The target is a helix-turn-helix transcriptional regulator from Desulfovibrionaceae.

Target sequence: MARNKEGKQPLCPLEYGLDIFNGKWKTRIICLLGASGTLRYKEIRDNLDGLTDAVLAATLRDMVNDRIVDRRQYNEIPPRVEYSLSEKGASAHKILRSICCWAVRYCPLPEESLPPCKKVGGCPL

Starting nanobody, numbered sequentially rather than by an antibody scheme: QLQLVESGGGLVQAGGSMRLSCAASRNVRLELMGWHRQAPGKQRELVAKIFGTRTAYADSVKGRFTISRDNTKNTVYLQMNSLKVEDTAVYYCAAQKMFSPETYWGQGTQVTVSS

Folding the sequences together gives this model.
Amino acid sequence: MARNKEGKQPLCPLEYGLDIFNGKWKTRIICLLGASGTLRYKEIRDNLDGLTDAVLAATLRDMVNDRIVDRRQYNEIPPRVEYSLSEKGASAHKILRSICCWAVRYCPLPEESLPPCKKVGGCPL
Amino acid sequence: QLQLVESGGGLVQAGGSMRLSCAASRNVRLELMGWHRQAPGKQRELVAKIFGTRTAYADSVKGRFTISRDNTKNTVYLQMNSLKVEDTAVYYCAAQKMFSPETYWGQGTQVTVSS
């Protein structure tokens, strides 16, 4: 069951939706998977500077439980585990791109601090 | 961490073509990759950049240069056509992670265009 930052059920669908995007790690993971399709755990970690293994593992677990991320384990030796956006997660990614396109007009960051997707131009992302 | 090695530079006549390669030491499919150049006595300038399928070019090279990538080889290319003497410079490969302000640079490769 989805929870807000205080561990309570959302009051409305908007609050539920905002909790899906809560924190910088979830949105970054959605963007990484949306850009690449499928990534292994190490590939996600290597692209999120400052993220501990404990936080990443917990974040991915939450996103799988929320059906934003699909986790697939292949029966190999050693096992191969891959992550990708679900259909729900892909639709959430489109919303994030819309937020980014809207926000770029108001963001006071210098050009060199903008994420790479904005440095090559074009919306939607 | 990340090493970038440029190759393909050399001497070419004006009007000629040349292809530069940038081999990355690891997967860079999620990075902003770019080519910059620095002519003697001048500041380093952006030439071209690529992120995913999106590209952007400096005005001075539009229509003549094409950036592309092969993610299976961790390699980024710069195809340079209709070369001019003004294109003479050391060309540098650059990479930036999606959520990091840090840029990784190669050692550079010399391109010399003679008349």

All structures and outcomes here are predictions drawn from computer-built interfaces, not measurements.

The first design combines A56Y in CDR2 with S100D in CDR3, and it underperforms the start in silico. A56 only grazes target V120, as S100 does target D49, and the variant cannot be placed reliably. Tyrosine may be too bulky, or aspartate may repel D49, but the two effects cannot be separated.

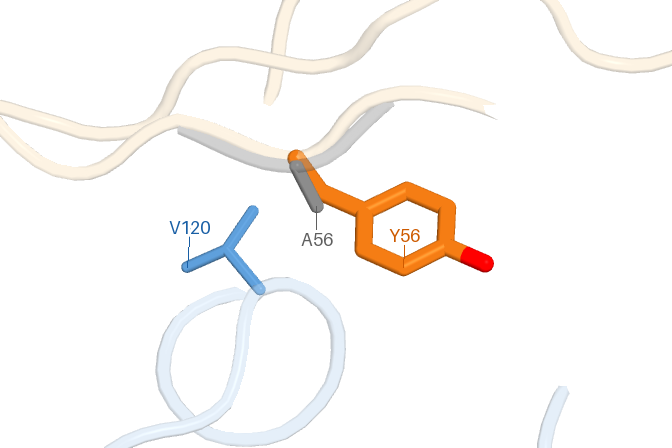
A56Y laid onto the earlier pose near target V120, with the old side chain gray, the new one orange and target residues blue. Each close-up shows one of several predicted models, with close polar atoms joined by dashes; the discussion ignores those that don't recur across predictions.

F99D, in CDR3, makes the nanobody far less likely to bind, by the model. The phenylalanine rests against target R28 and L48, while the aspartate version has no dependable pose. An acid near arginine might look attractive, but it probably cannot replace the ring's broad nonpolar surface.

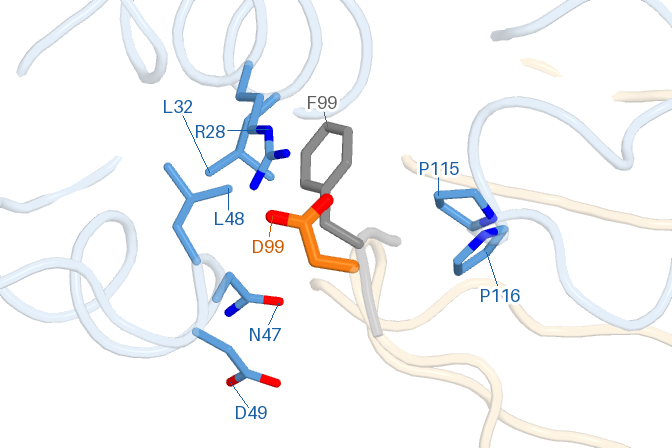
F99D among target residues including R28, L48 and D49.

Pairing R29Y in CDR1 with F51G in CDR2 underperforms the start by a wide margin in silico. R29 forms a salt bridge with target E43 and a hydrogen bond to the T38 backbone, while F51 covers target P116, C117 and V120. With both charge and ring gone, no convincing pose emerges, and either loss could be responsible.

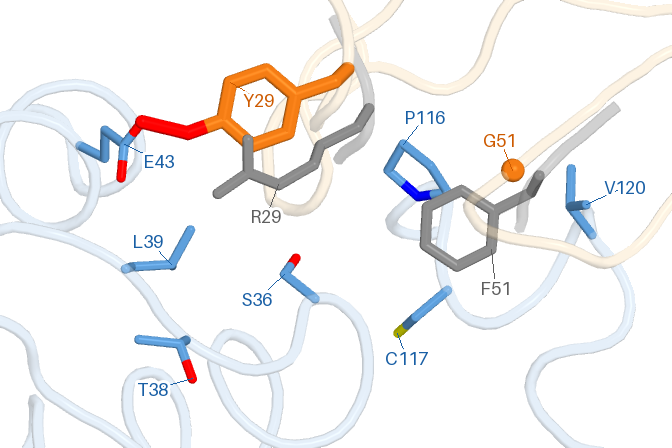
R29Y and F51G, with target T38, E43, P116, C117 and V120.

With L32Q in CDR1, the design is about as likely to bind as the start, by the model. The leucine touches target P116 and K119, whereas glutamine keeps only P116 in a shifted pose. A polar side chain of similar size seems tolerable, but the start remains the running best.

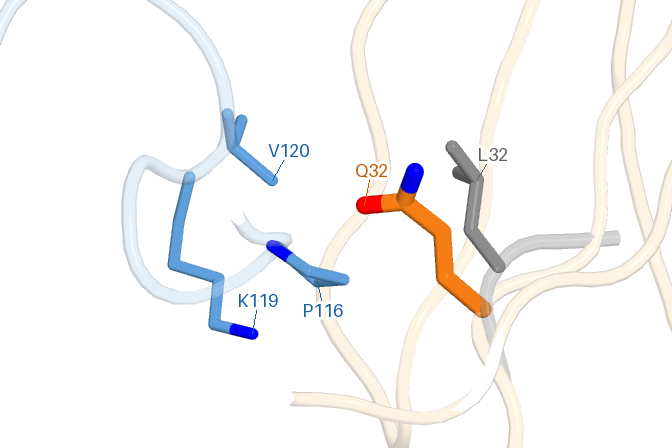
Binder L32Q beside target P116, K119 and V120.

F99I, in CDR3, underperforms in silico. The ring that meets target R28 and L48 is gone, and the variant's placement is uncertain. The penalty is smaller than with aspartate, which suggests that hydrophobicity helps but phenylalanine's size or flat shape matters too.

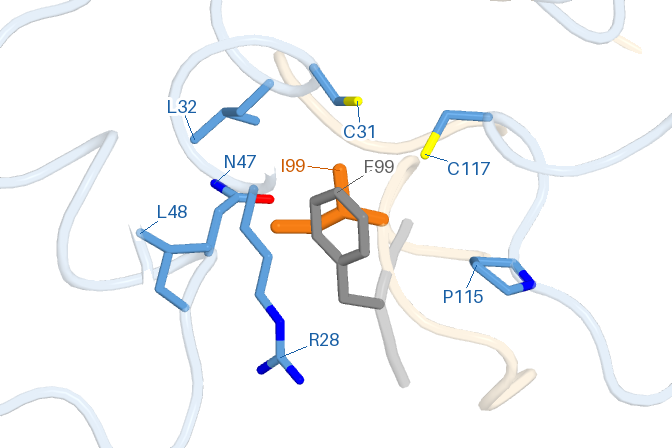
F99I with target R28, C31, L32 and L48.

The CDR2 change I50Y performs on a par with the start in silico and is not kept. Isoleucine only brushes target V120, and tyrosine finds no lasting partner, so the position appears to contribute little. Binder R54 comes near the similarly charged target R97 without an evident net cost.

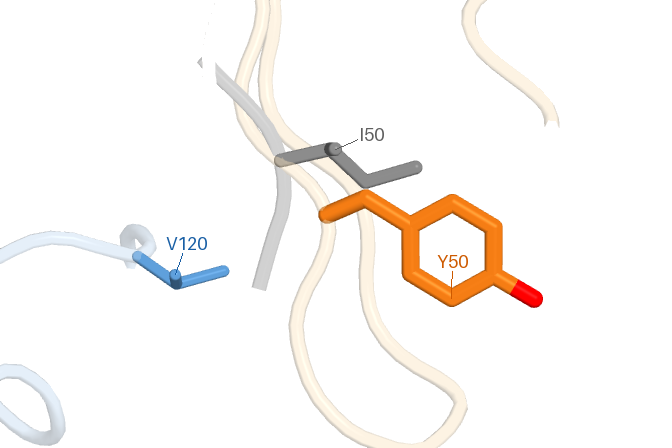
I50Y near target V120.

Changing Q96R and M98L together in CDR3 gives a design that is more likely to bind, by the model, and it becomes the running best. Position 96 trades a hydrogen bond with target K119 for one to the S113 backbone. Position 98 moves from target C31 and L32, in a helix, to P115 and L125 in the C-terminal loops.

The pose shifts as well. Framework L46 now meets target E112, and binder K49 hydrogen bonds to the target backbone at E111 and L114, while binder L32 leaves target P116 and K119 and F51 leaves target V120. Long, basic side chains suit exposed backbone carbonyls, which may explain part of the gain, though this design isolates neither change.

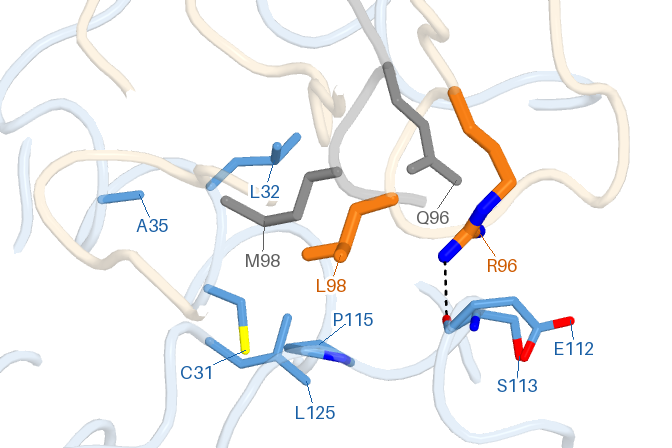
Q96R and M98L, with target C31, L32, S113, P115 and L125.

Adding E31L in CDR1 outperforms the running best in silico and is carried forward. Both side chains merely skim target N47, so direct contact does not explain the result. Elsewhere, binder R26 gains a hydrogen bond to N47 and F99 reaches target L32. Removing the acid may let the neighbouring loops settle differently.

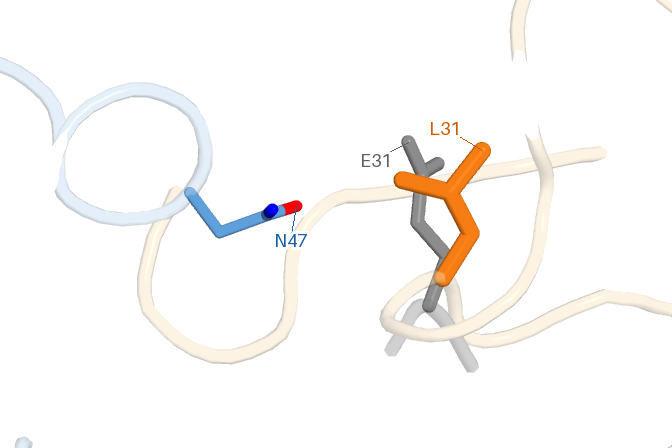
E31L next to target N47.

R54L in CDR2 plus R96T in CDR3 leaves the nanobody less likely to bind, by the model. Position 54 exchanges target P116 and K118 for A35, and threonine loses the bond to the target S113 backbone with no steady replacement. In the altered pose, binder T53 gains a backbone hydrogen bond with A35, but R26 and R29 lose theirs to target N47, S36 and T38. Those losses plausibly outweigh the gain, and either change could cause them.

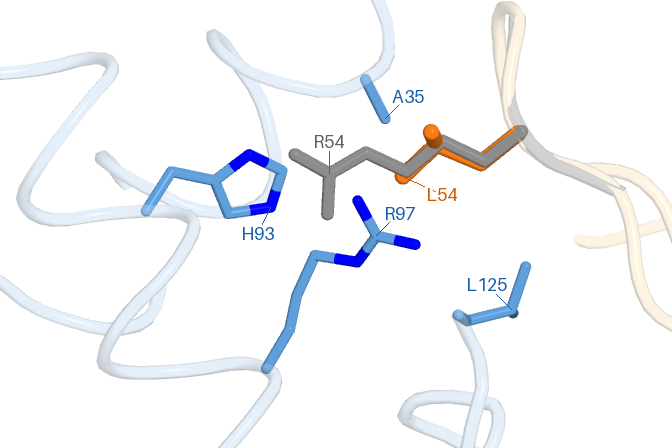
R54L, with the old binder laid onto the new pose, near target A35, H93, R97 and L125.

R96P, in CDR3, underperforms severely in silico. Arginine donates a hydrogen bond to the target S113 backbone, and the proline variant yields no trustworthy pose. Proline cannot donate that bond and may also distort the loop.

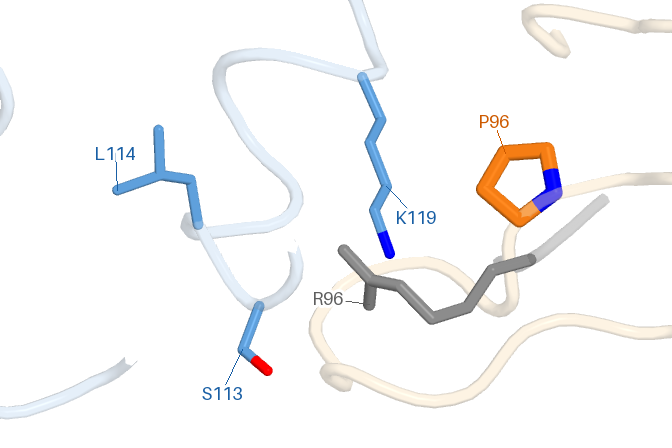
R96P with target S113, L114 and K119.

By the model, binder L32V in CDR1 is less likely to bind than the running best. Both residues contact target P115, and binder K49 gains contact there too. However, R26 loses its hydrogen bond to target N47, and R29 loses those to the target backbone at S36 and T38. Since glutamine was tolerated in the starting design, valine's shorter reach or beta branching may be what unsettles CDR1.

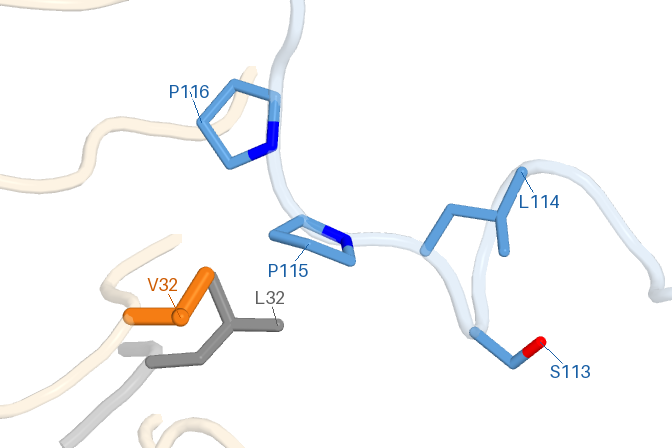
Binder L32V beside target S113 through P116.

The next design, G52L in CDR2 with L98M in CDR3, underperforms in silico, and the pair is dropped. L52 turns a glancing contact with target A35 into real packing, while methionine leaves target P115 and L125 for L32 and P116. The pose moves, and despite some new contacts, binder L32, L46 and K49 lose their respective holds on target P115, E112 and E111. This comparison alone cannot assign the loss to either change.

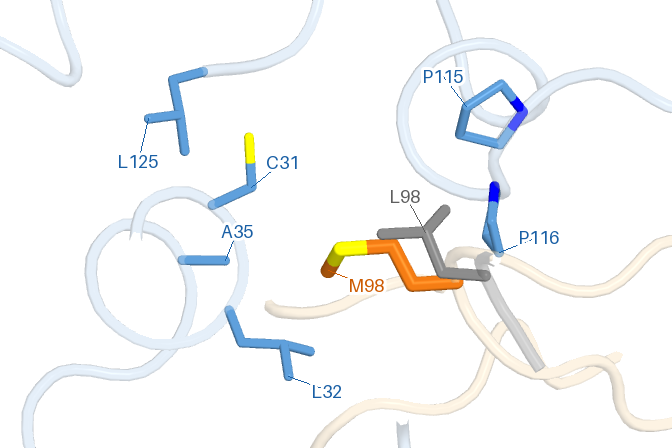
L98M among target L32, P115, P116 and L125.

Two CDR2 changes, F51L and T55Y, together make the design less likely to bind, by the model. F51 spans target A35, P115 and P116, but leucine retains only P116. Where T55 hardly reaches P116, tyrosine lies against target K119 and V120 and hydrogen bonds to the G121 backbone. These additions apparently fail to compensate: binder R54 now sits near the positive K119, and R26, L98 and F99 lose contact with target N47, L125 and L32, respectively.

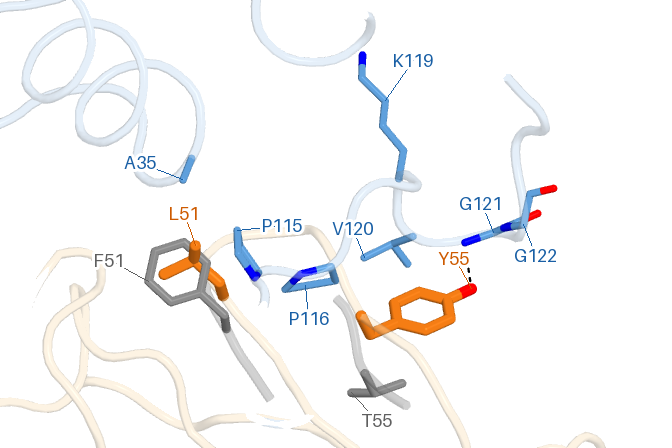
F51L and T55Y, with target A35, P115, P116 and K119 through G122.

A56V, in CDR2, underperforms the running best in silico. Either side chain sits against target P116, which binder L32 now touches too, but L46 loses target E112 and R54 loses target K118. The extra bulk may nudge this face of the nanobody away.

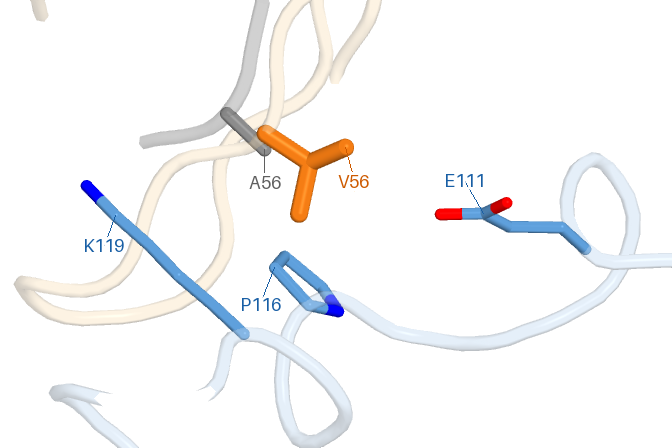
A56V near target E111, P116 and K119.

Reverting CDR3 with R96Q gives a nanobody that is less likely to bind, by the model. Glutamine leans on target P116 instead of bonding to the S113 backbone, and the pose changes. Binder L98 gains a backbone hydrogen bond with target C117, but R26 and R29 lose theirs to target N47 and T38. This single change supports a contribution from arginine itself, perhaps through its reach and charge.

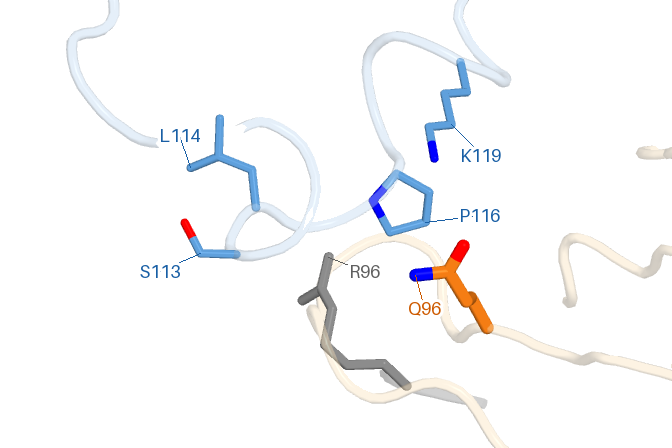
R96Q with target S113, L114, P116 and K119.

G52L on its own, in CDR2, outperforms the running best in silico and is kept. Glycine scarcely reaches target A35, whereas leucine nestles against it as binder F51 gives up that contact. A nonpolar side chain seems a good match for this helical alanine. The result also points to L98M, alone or in combination, as the problem in the earlier pairing.

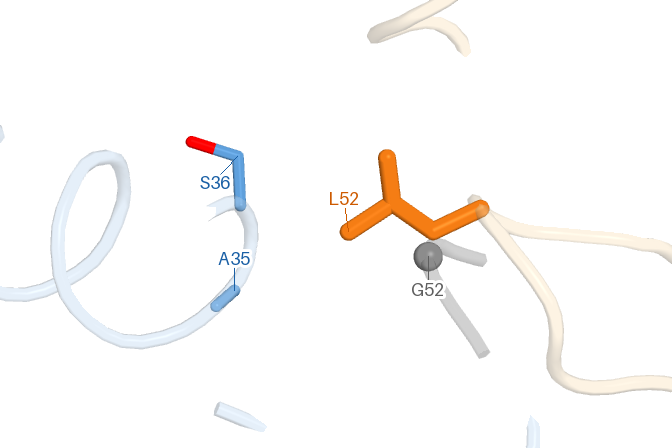
G52L beside target A35 and S36.

With L30I in CDR1 and L98A in CDR3, the design is much less likely to bind, by the model. Isoleucine keeps target L39 and N47 and adds target L32, but alanine loses target P115 and nearly all contact with L125. Although binder F51 picks up target P116 and L125, binder L32, L46 and K49 lose contacts, and R54 approaches the positive target R97. Shrinking position 98 is the likelier cause, though it is not isolated.

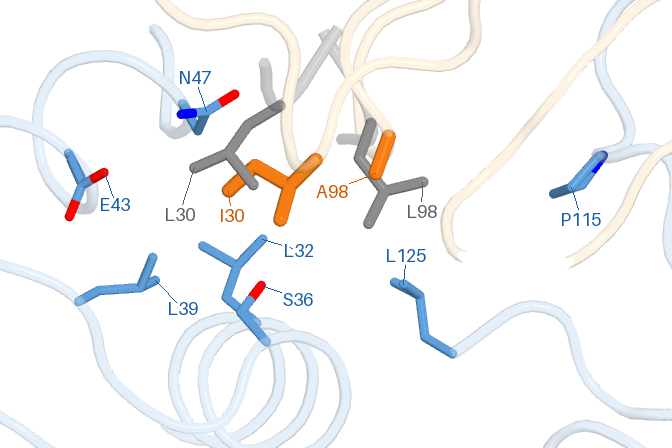
L30I and L98A, with target L32, L39, N47, P115 and L125.

The best design overall carries E31L, G52L, Q96R and M98L. By the model, it is far more likely to bind than the start, with moderate confidence in its predicted interface.

Final sequence: QLQLVESGGGLVQAGGSMRLSCAASRNVRLLLMGWHRQAPGKQRELVAKIFLTRTAYADSVKGRFTISRDNTKNTVYLQMNSLKVEDTAVYYCAARKLFSPETYWGQGTQVTVSS

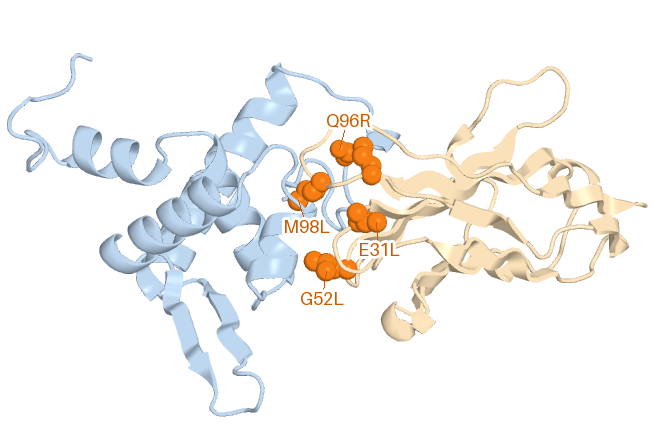
The whole final complex, with the target pale blue, the binder pale orange and the side chains changed from the start as orange spheres.

The predictions favor a nonpolar centre that bridges the target's helical surface and its proline-rich tail. Binder position 99 prefers phenylalanine against target R28, C31, L32 and L48. Leucine suits position 98, against target P115 and L125, and position 52, against target A35. Binder L30 covers target L39 and N47, while binder L32, F51 and the small A56 line the target's L114 to P116 stretch. Leucine is also favored over glutamate at binder position 31, apparently indirectly.

Around that centre, the favored design uses long, basic side chains. R29 and K97 pair with target E43 and D49, R26 hydrogen bonds to target D46 and N47, and K49, R54 and R96 bond to the backbone of the target's tail. Among these, only R96 is backed by single changes.

The predictions argue against aspartate or isoleucine at binder position 99, proline or glutamine at 96, and valine at 32 or 56. Paired changes also suggest caution in replacing R29, F51 or L98. A new local contact is worth checking against the whole interface, since several designs gain one yet underperform in silico as contacts elsewhere slip away.